A binder for this site on the Streptomyces DUF6299 domain-containing protein faces two kinds of chemistry at once. The target exposes nonpolar leucine, methionine, proline and phenylalanine side chains in and around a loop, while the adjoining strands present lysine, arginine and uncharged polar groups. All structures and binding effects described here are computed, and none has been measured.

Target sequence: MRISARRMSLAAFSALAATTLFTAPAGATVFEHGISVRDAYVAHDGAVTLSGTYHCEQASPMGAMQIKASVAQEGGGRLSIGAEQVVCDGQERRWVANAPGAYANVHPGRATVTAELQEVRFSGLMPRSVTTVAQDARGVEVREH

Starting minibinder, 77 residues: DVDEEDAIKILEEYIEKLKKQYPGVSKDDVEAIFRRFAKKIKKAKKLTAETVRKYLAQIHFAFDFLQEEIEEAEAAQ

Folding the sequences together gives this model.
């Protein structure tokens, strides 16, 4: 019994390691970066919150990752918002972009939200290029929150 | 770490580049952007290269935002 439990643990460890390597390369190596749009909210004071999910691998040594999100409504407001905390560790994470009400003309109802995951590359401290490495555009219902 | 004076110079240089890329953004708005981020640099307790890079990327977003506001105002005419 103790030998069977050790064999099971070793076999499970070896099998898990092998299966995770096989499944991860096929999915992860095709799409290093990804972003999705999920939700849009507008507060009583007009403040807008956009959110979704993303994943990214480590940016290049002289690069940084950022998220630009925008919302647009037919006959209404259009707004672009940056998400401040982007972590690239290969894990799927949530992004949130907020704008204060003074600049937003967004109402409850249908809207299109666009999210771009961008790599900014630097020469020293100076930005040299901005490249969209993943994007999503989705129709959403803006909800009052 | 980045010296405060050097960070301000780099801020000025990048904003001058963005003025050329976004000629519709007003001089007053450009000055407001400069003051906002210069203040952030002066308040920073530890000013790293990563932080300066982040500020410069955020300045680019501010110019994009202002350009979109200008385009919306022109469309409403």
């Amino acid at each position: 019994m103790r030998i069977s439990a050790r064999r099971m643990s070793l076999a499970a460890f070896s099998a898990l390691a092998a299966t995770t390597l096989f499944t991860a390369p096929a999915g992860a190596t095709v799409f290093e970066h990804g972003i999705s749009v999920r939700d849009a909210y507008v507060a009583h004071d007009g403040a807008v919150t956009l959110s979704g999910t993303y994943h990214c691998e480590q940016a290049s040594p002289m690069g940084a990752m950022q998220i630009k999100a925008s919302v647009a409504q037919e006959g209404g407001g259009r707004l672009s918002i940056g998400a401040e905390q982007v972590v690239c560790d290969g894990q799927e994470r949530r992004w949130v972009a907020n704008a204060p009400g003074a600049y937003a003309n967004v109402h409850p109802g249908r809207a299109t939200v666009t999210a771009e995951l961008q790599e900014v590359r630097f020469s020293g401290l100076m930005p040299r290029s901005v490249t969209t490495v993943a994007q999503d555009a989705r129709g959403v219902e803006v909800r009052e929150h | 770490d980045v010296d405060e004076e050097d960070a301000i110079k780099i801020l000025e240089e990048y904003i001058e580049k963005l003025k050329k890329q976004y000629p519709g953004v007003s001089k007053d708005d450009v000055e407001a952007i400069f003051r906002r981020f210069a203040k952030k640099i002066k308040k920073a307790k530890k000013l790293t290269a990563e932080t300066v890079r982040k500020y410069l990327a955020q300045i680019h977003f501010a110019f994009d935002f202002l350009q979109e506001e200008i385009e919306e105002a022109e469309a409403a005419q």

Each round edits the running best, which is initially the starting design. Round 1 makes Y14G in helix 1, where the binder's tyrosine rests against target M126 and P127. Predicted affinity falls, and the edit is dropped. The variant has no reliable placement on the target. Glycine probably costs both nonpolar contact and helix stability.

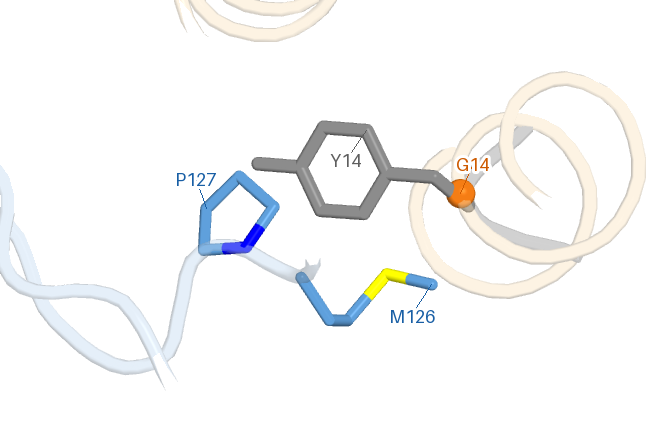
Y14G laid onto the earlier pose, with the old side chain in gray, the new residue in orange and target M126 and P127 in blue. Throughout, dashed lines are the polar contacts of just the one model drawn; the text counts only contacts that most of the models share.

Round 2 tries E13Y at the neighboring glutamate, which also touches target M126. The predicted effect is probably negative, so E13 stays. No dependable bound structure emerges. An aromatic ring may be awkward here, but there are no contacts to confirm this.

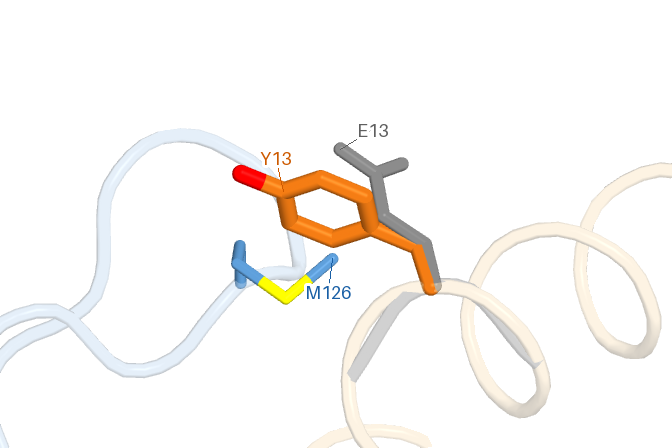
E13Y laid onto the earlier pose, beside target M126.

Round 3 moves to helix 3 with F61L, replacing a phenylalanine that lies against target Q66, K68 and G82. The result is a large predicted gain, and this becomes the running best. L61 keeps only the K68 contact, but the binder shifts and its F65 now reaches target K68 and I81. The smaller side chain may let the helix settle better against the strands. Notice that a residue can lose contacts while the design improves.

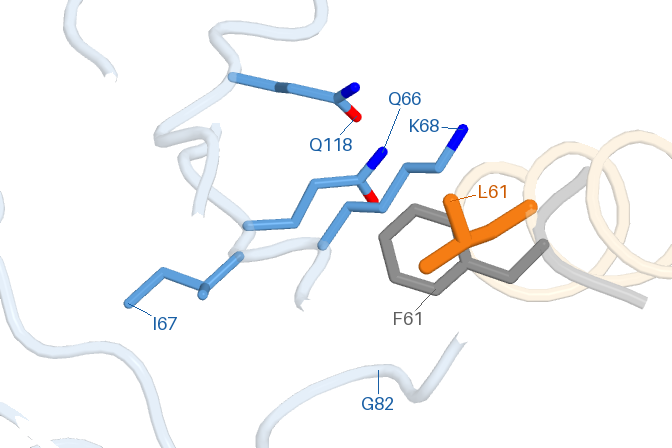
F61L among target Q66, I67, K68, G82 and Q118.

In round 4, L56D replaces a helix 3 leucine that sits on target P127. The edit is predicted to destabilize the complex greatly and is discarded. The binder no longer finds a convincing position. The likely cause is that aspartate would have to shed water to enter a nonpolar patch that offers its charge no partner.

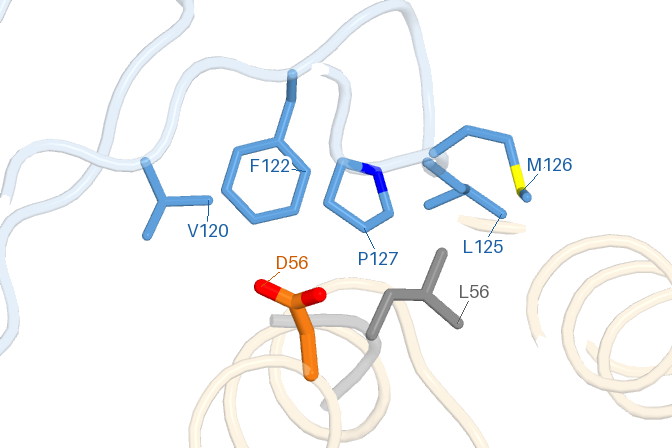
L56D near target V120, F122, L125, M126 and P127.

Round 5 makes I10L in helix 1, where isoleucine touches L125 in the target's loop. Predicted affinity hardly moves, and I10 is retained. Leucine meets the same residue, suggesting that either shape of nonpolar side chain serves.

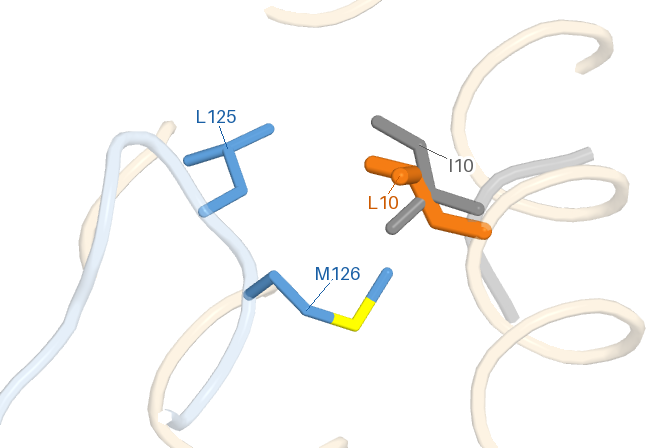
I10L beside target L125 and M126.

Round 6 returns to the binder glutamate on target M126 with E13Q. The predicted effect is neutral, leaving the running best unchanged. Glutamine holds no steady contact with the target, so the original contact probably contributes little. Any penalty from tyrosine would then reflect what the ring adds.

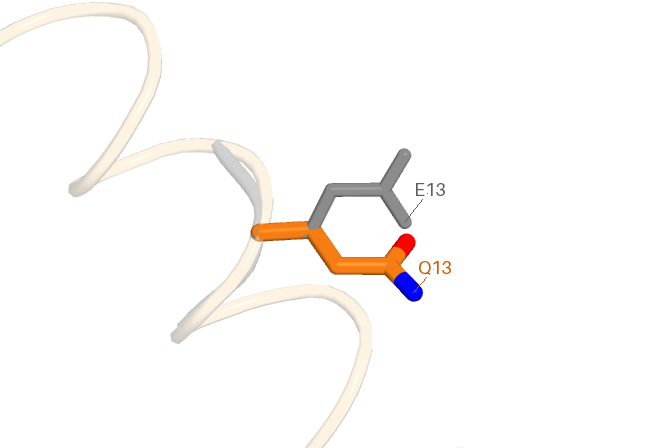
E13Q with the old binder laid onto the new pose and no target residue close enough to draw.

Round 7 combines E13Q, R53M and E72L. Binder E13 touches target M126. In helix 3, R53 lies against target M62, F122 and L125 and hydrogen-bonds to the G124 backbone, while E72 touches target R78 and hydrogen-bonds to its backbone. Together the edits bring a predicted loss and are set aside. Q13 only grazes M126, and M53 and L72 keep the packing but lose the hydrogen bonds. The binder shifts, pulling its V2 and V52 off target L125. The missing bonds are plausible causes, though their effects cannot be separated.

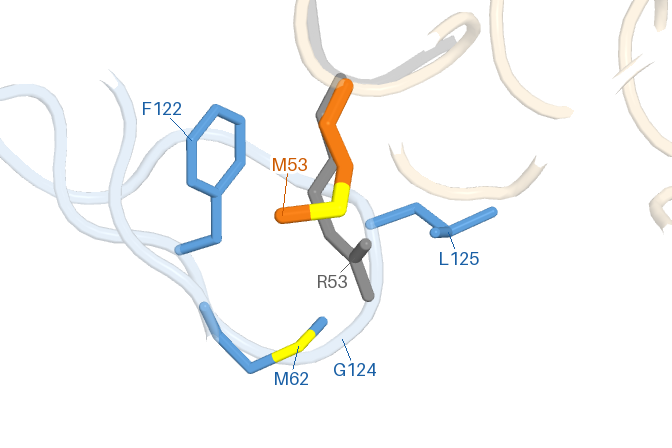
R53M with target M62, F122, G124 and L125.

Round 8 makes E13I, E68R and E72M. Binder E13 and E72 meet target M126 and R78 as before, and E68, in helix 3, forms a salt bridge with target K68 and a hydrogen bond with S80. Predicted affinity falls sharply, and none of the edits is kept. There is no trustworthy complex to inspect. Removing acids and adding arginine near the target's positive K68 and R78 probably turns attraction into repulsion, but no single edit is isolated.

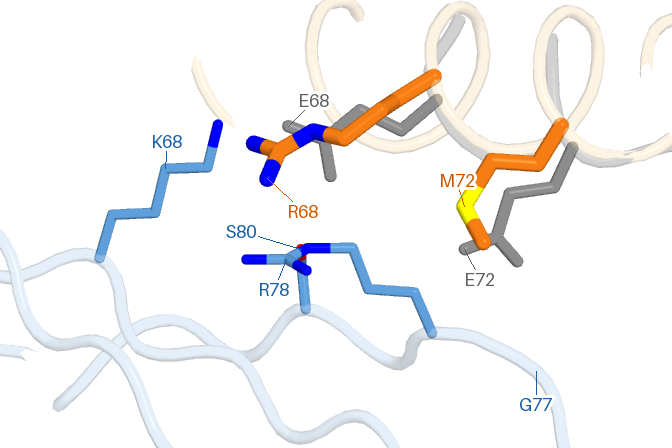
E68R and E72M laid onto the earlier pose, near target K68, G77, R78 and S80.

Round 9 tries F65I in helix 3, where the ring covers target K68, S80, I81 and G82. This edit is predicted to stabilize the complex and joins the running best. I65 touches only S80 and I81, while binder L61 picks up target Q66 and binder D64 regains a salt bridge with target K68. As in round 3, trimming a ring seems to let neighboring residues fit better.

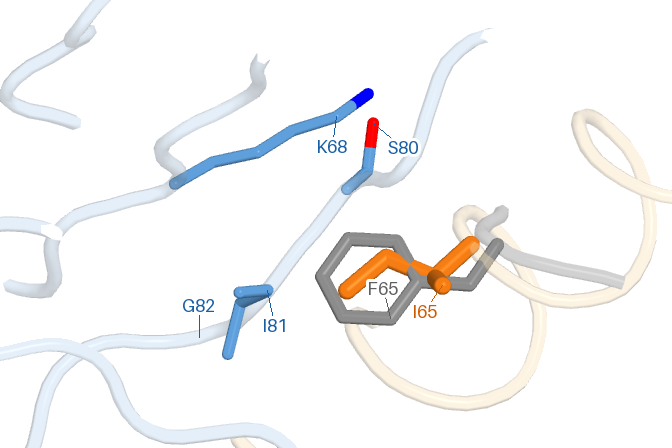
F65I against target K68, S80, I81 and G82.

In round 10, R53W replaces the arginine that spans target M62, F122 and L125 and bonds to the G124 backbone. A large predicted loss follows, so R53 stays. Tryptophan keeps the nonpolar partners and adds target P61, but the hydrogen bond disappears. In the shifted complex, binder L56 gains target F122 while binder V52 loses target L125. Extra packing apparently cannot replace arginine's flexible reach and polar tip.

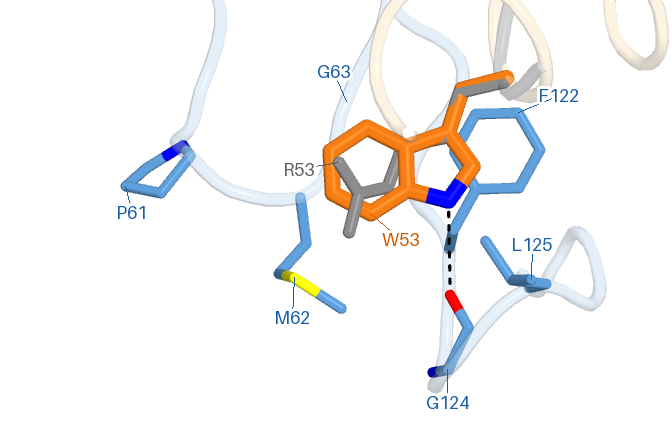
R53W with the old binder laid onto the new pose, near target P61, M62, F122, G124 and L125.

Round 11 makes Y14F at the tyrosine on target M126 and P127. There is no clear predicted gain or loss, and Y14 remains. Phenylalanine preserves both contacts, and binder I10 also reaches M126. Read alongside Y14G, this suggests that the side chain's nonpolar body matters and its hydroxyl is dispensable.

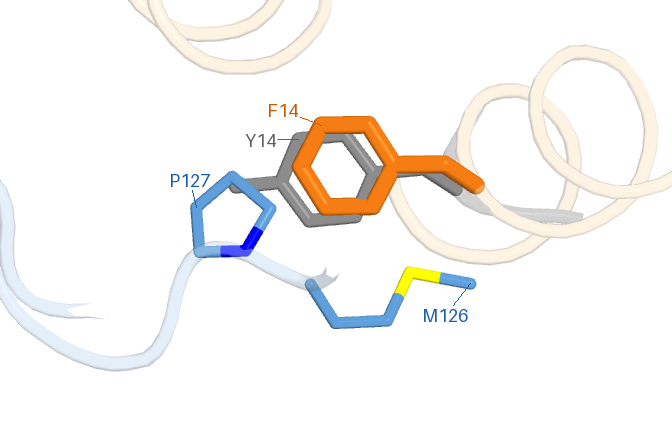
Y14F against target M126 and P127.

Round 12 reverses a charge in helix 1 with K17E, where lysine touches target M126. Predicted affinity stays level, so the edit is not carried forward. Glutamate forms a salt bridge with target R128 in place of the old contact. Such a pair may earn little when water already solvates both charges well.

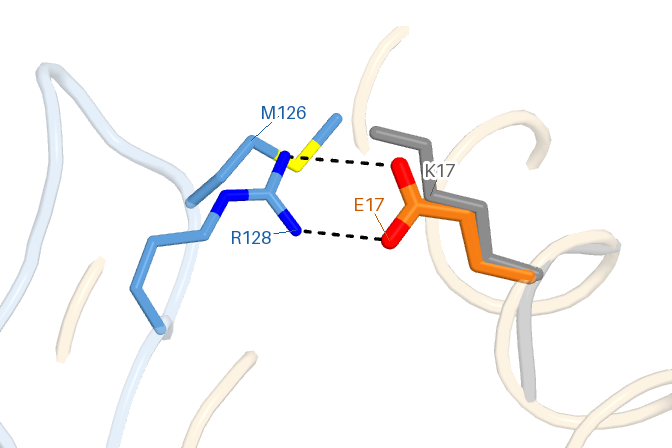
K17E with the old binder laid onto the new pose, near target M126 and R128.

Round 13 brings A49P, I59V and E72D to helix 3. Beforehand, A49 grazes target L125, I59 has no lasting target contact, and E72 now only brushes target G77 and R78. The predicted effect is positive, and all three enter the running best. P49 and V59 remain as peripheral as their predecessors, but D72 forms a salt bridge with R78, and a shift brings binder E68 against that arginine too. Better charge pairing is a reasonable explanation, although the other two edits could contribute through the helix itself.

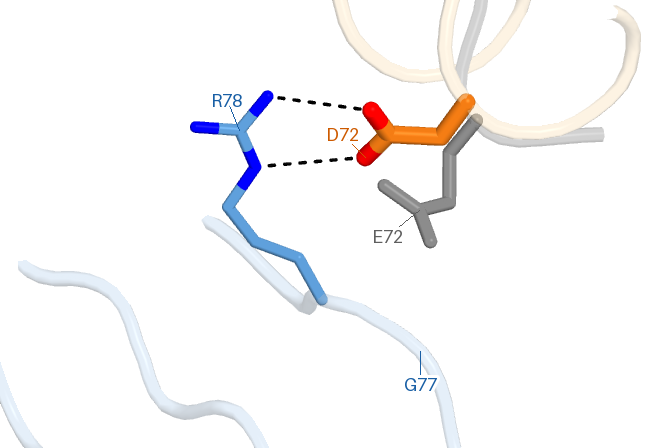
E72D beside target G77 and R78.

Round 14 combines Y14F, D64S and E68D. Binder Y14 rests on target M126 and P127, D64 pairs with target K68, and E68 bridges target K68 and R78 while hydrogen-bonding to S80. Predicted stability is about the same, and the running best stands. F14 and D68 keep those partners, and S64 hydrogen-bonds to K68. With a shift, the binder's A57 backbone bonds to target Q66 and its E71 pairs with target R78. These additions may offset the lost salt bridge.

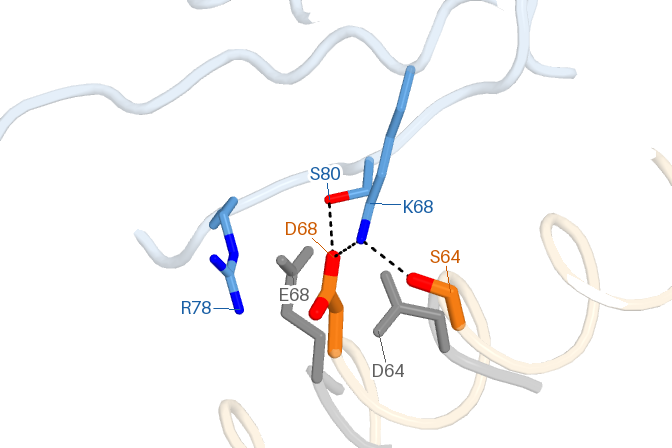
E68D and D64S with target K68, R78 and S80.

Round 15 makes Y14F and E68D from the same starting contacts, this time with E71D at a helix 3 glutamate that has no steady target partner. The predicted effect is negligible, and nothing is adopted. F14 and D68 preserve their interactions, D71 skims target R78, and the binder's A57 backbone again bonds to target Q66. In the shifted complex, binder D72 trades its R78 salt bridge for a backbone hydrogen bond and contact with target G77. The acids seem to have several comparable arrangements.

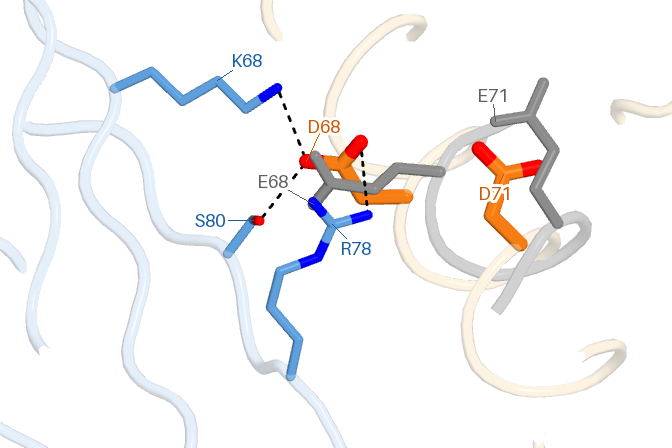
E68D and E71D with target K68, R78 and S80.

Round 16 tries A57Y at a helix 3 alanine that touches target V120. It is predicted to destabilize the complex, so A57 stays. Tyrosine reaches target A64, Q66, V120 and F122, but the binder moves. Its V2 and I10 leave target L125, and its H60 leaves target V130. The ring probably acts as a wedge, gaining local contacts at the expense of others.

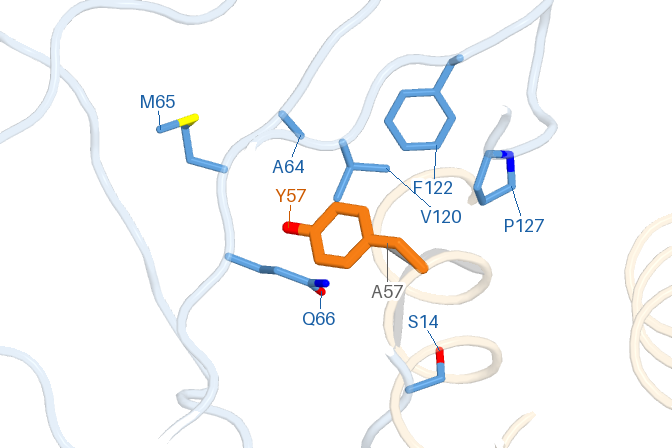
A57Y with the old binder laid onto the new pose, near target A64, Q66, V120 and F122.

Round 17 joins Y14F with Q58T and H60R in helix 3. Binder Y14 sits on target M126 and P127, Q58 brushes target Q66, and H60 touches target V130. Predicted affinity is essentially unchanged, as is the running best. F14 and R60 keep their partners, T58 grazes target F13 and Q66, and a shift separates binder I10 from target L125. These positions appear to allow some variety, at least in combination.

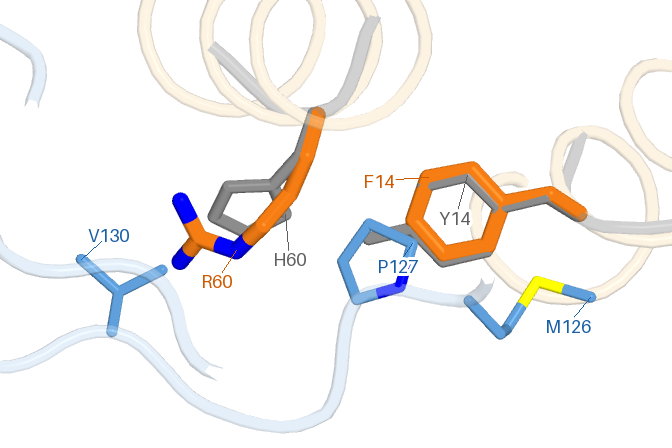
Y14F and H60R with the old binder laid onto the new pose, near target M126, P127 and V130.

Round 18 makes Y14L, R53S and Q58H. Binder Y14 and Q58 start with the contacts just described, and R53 engages target M62, F122, L125 and the G124 backbone. The predicted effect is negative, and the set is dropped. L14 still meets M126 and P127, H58 grazes target Q66 and A83, and S53 retains only F122. The binder shifts, bringing its L56 onto target L125 and its A57 onto F122. Losing arginine is a likely cause, consistent with rounds 7 and 10, though the other edits may share responsibility.

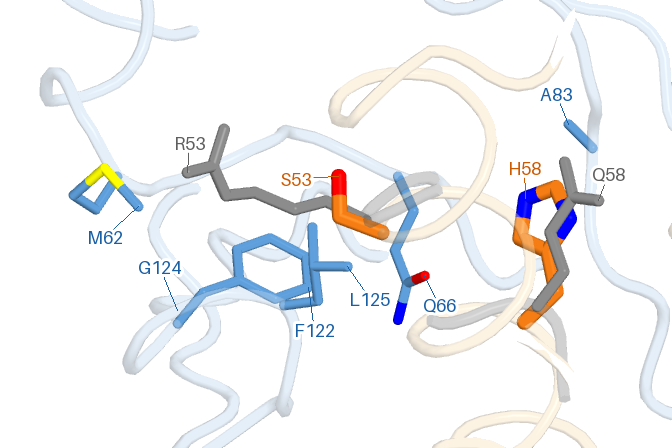
R53S and Q58H with target M62, Q66, A83, F122, G124 and L125.

The best design overall comes from round 13. It carries A49P, I59V, F61L, F65I and E72D, and shows a large predicted gain over the start, with a confidently modelled interface.

Final sequence: DVDEEDAIKILEEYIEKLKKQYPGVSKDDVEAIFRRFAKKIKKAKKLTPETVRKYLAQVHLAFDILQEEIEDAEAAQ

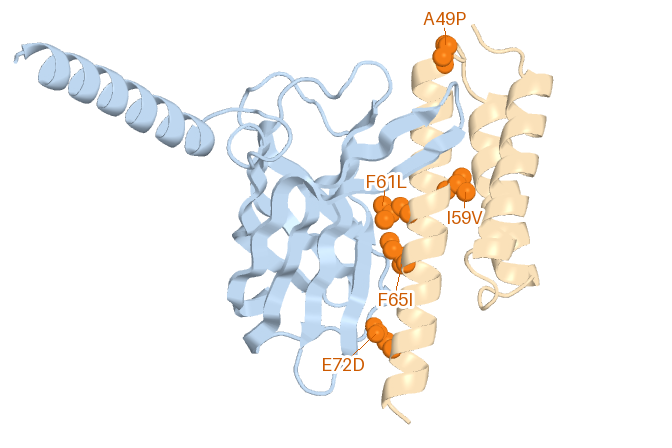
The whole final complex, with the target pale blue, the binder pale orange and side chains that differ from the start as orange spheres.

The predictions favor a binder that covers the target's L125, M126 and P127 with nonpolar side chains, here V2, I10, Y14, V52 and L56. Leucine serves at binder position 10 and phenylalanine at 14. Position 53 favors arginine, which can lie along target M62, F122 and L125 while bonding to the G124 backbone. Against the strands, the favored binder residues are a small alanine at 57, leucine at 61 and isoleucine at 65. Acids at binder positions 64, 68 and 72 complement target K68 and R78, with some freedom in their arrangement.

The predictions argue against glycine at binder position 14, aspartate at 56, and aromatic rings at 53, 57, 61, 65 and probably 13. Combined edits also caution against putting positive or nonpolar side chains in place of the acids at 68 and 72. Across this site, they favor side chains that let the whole binder seat well over those that merely add contacts of their own.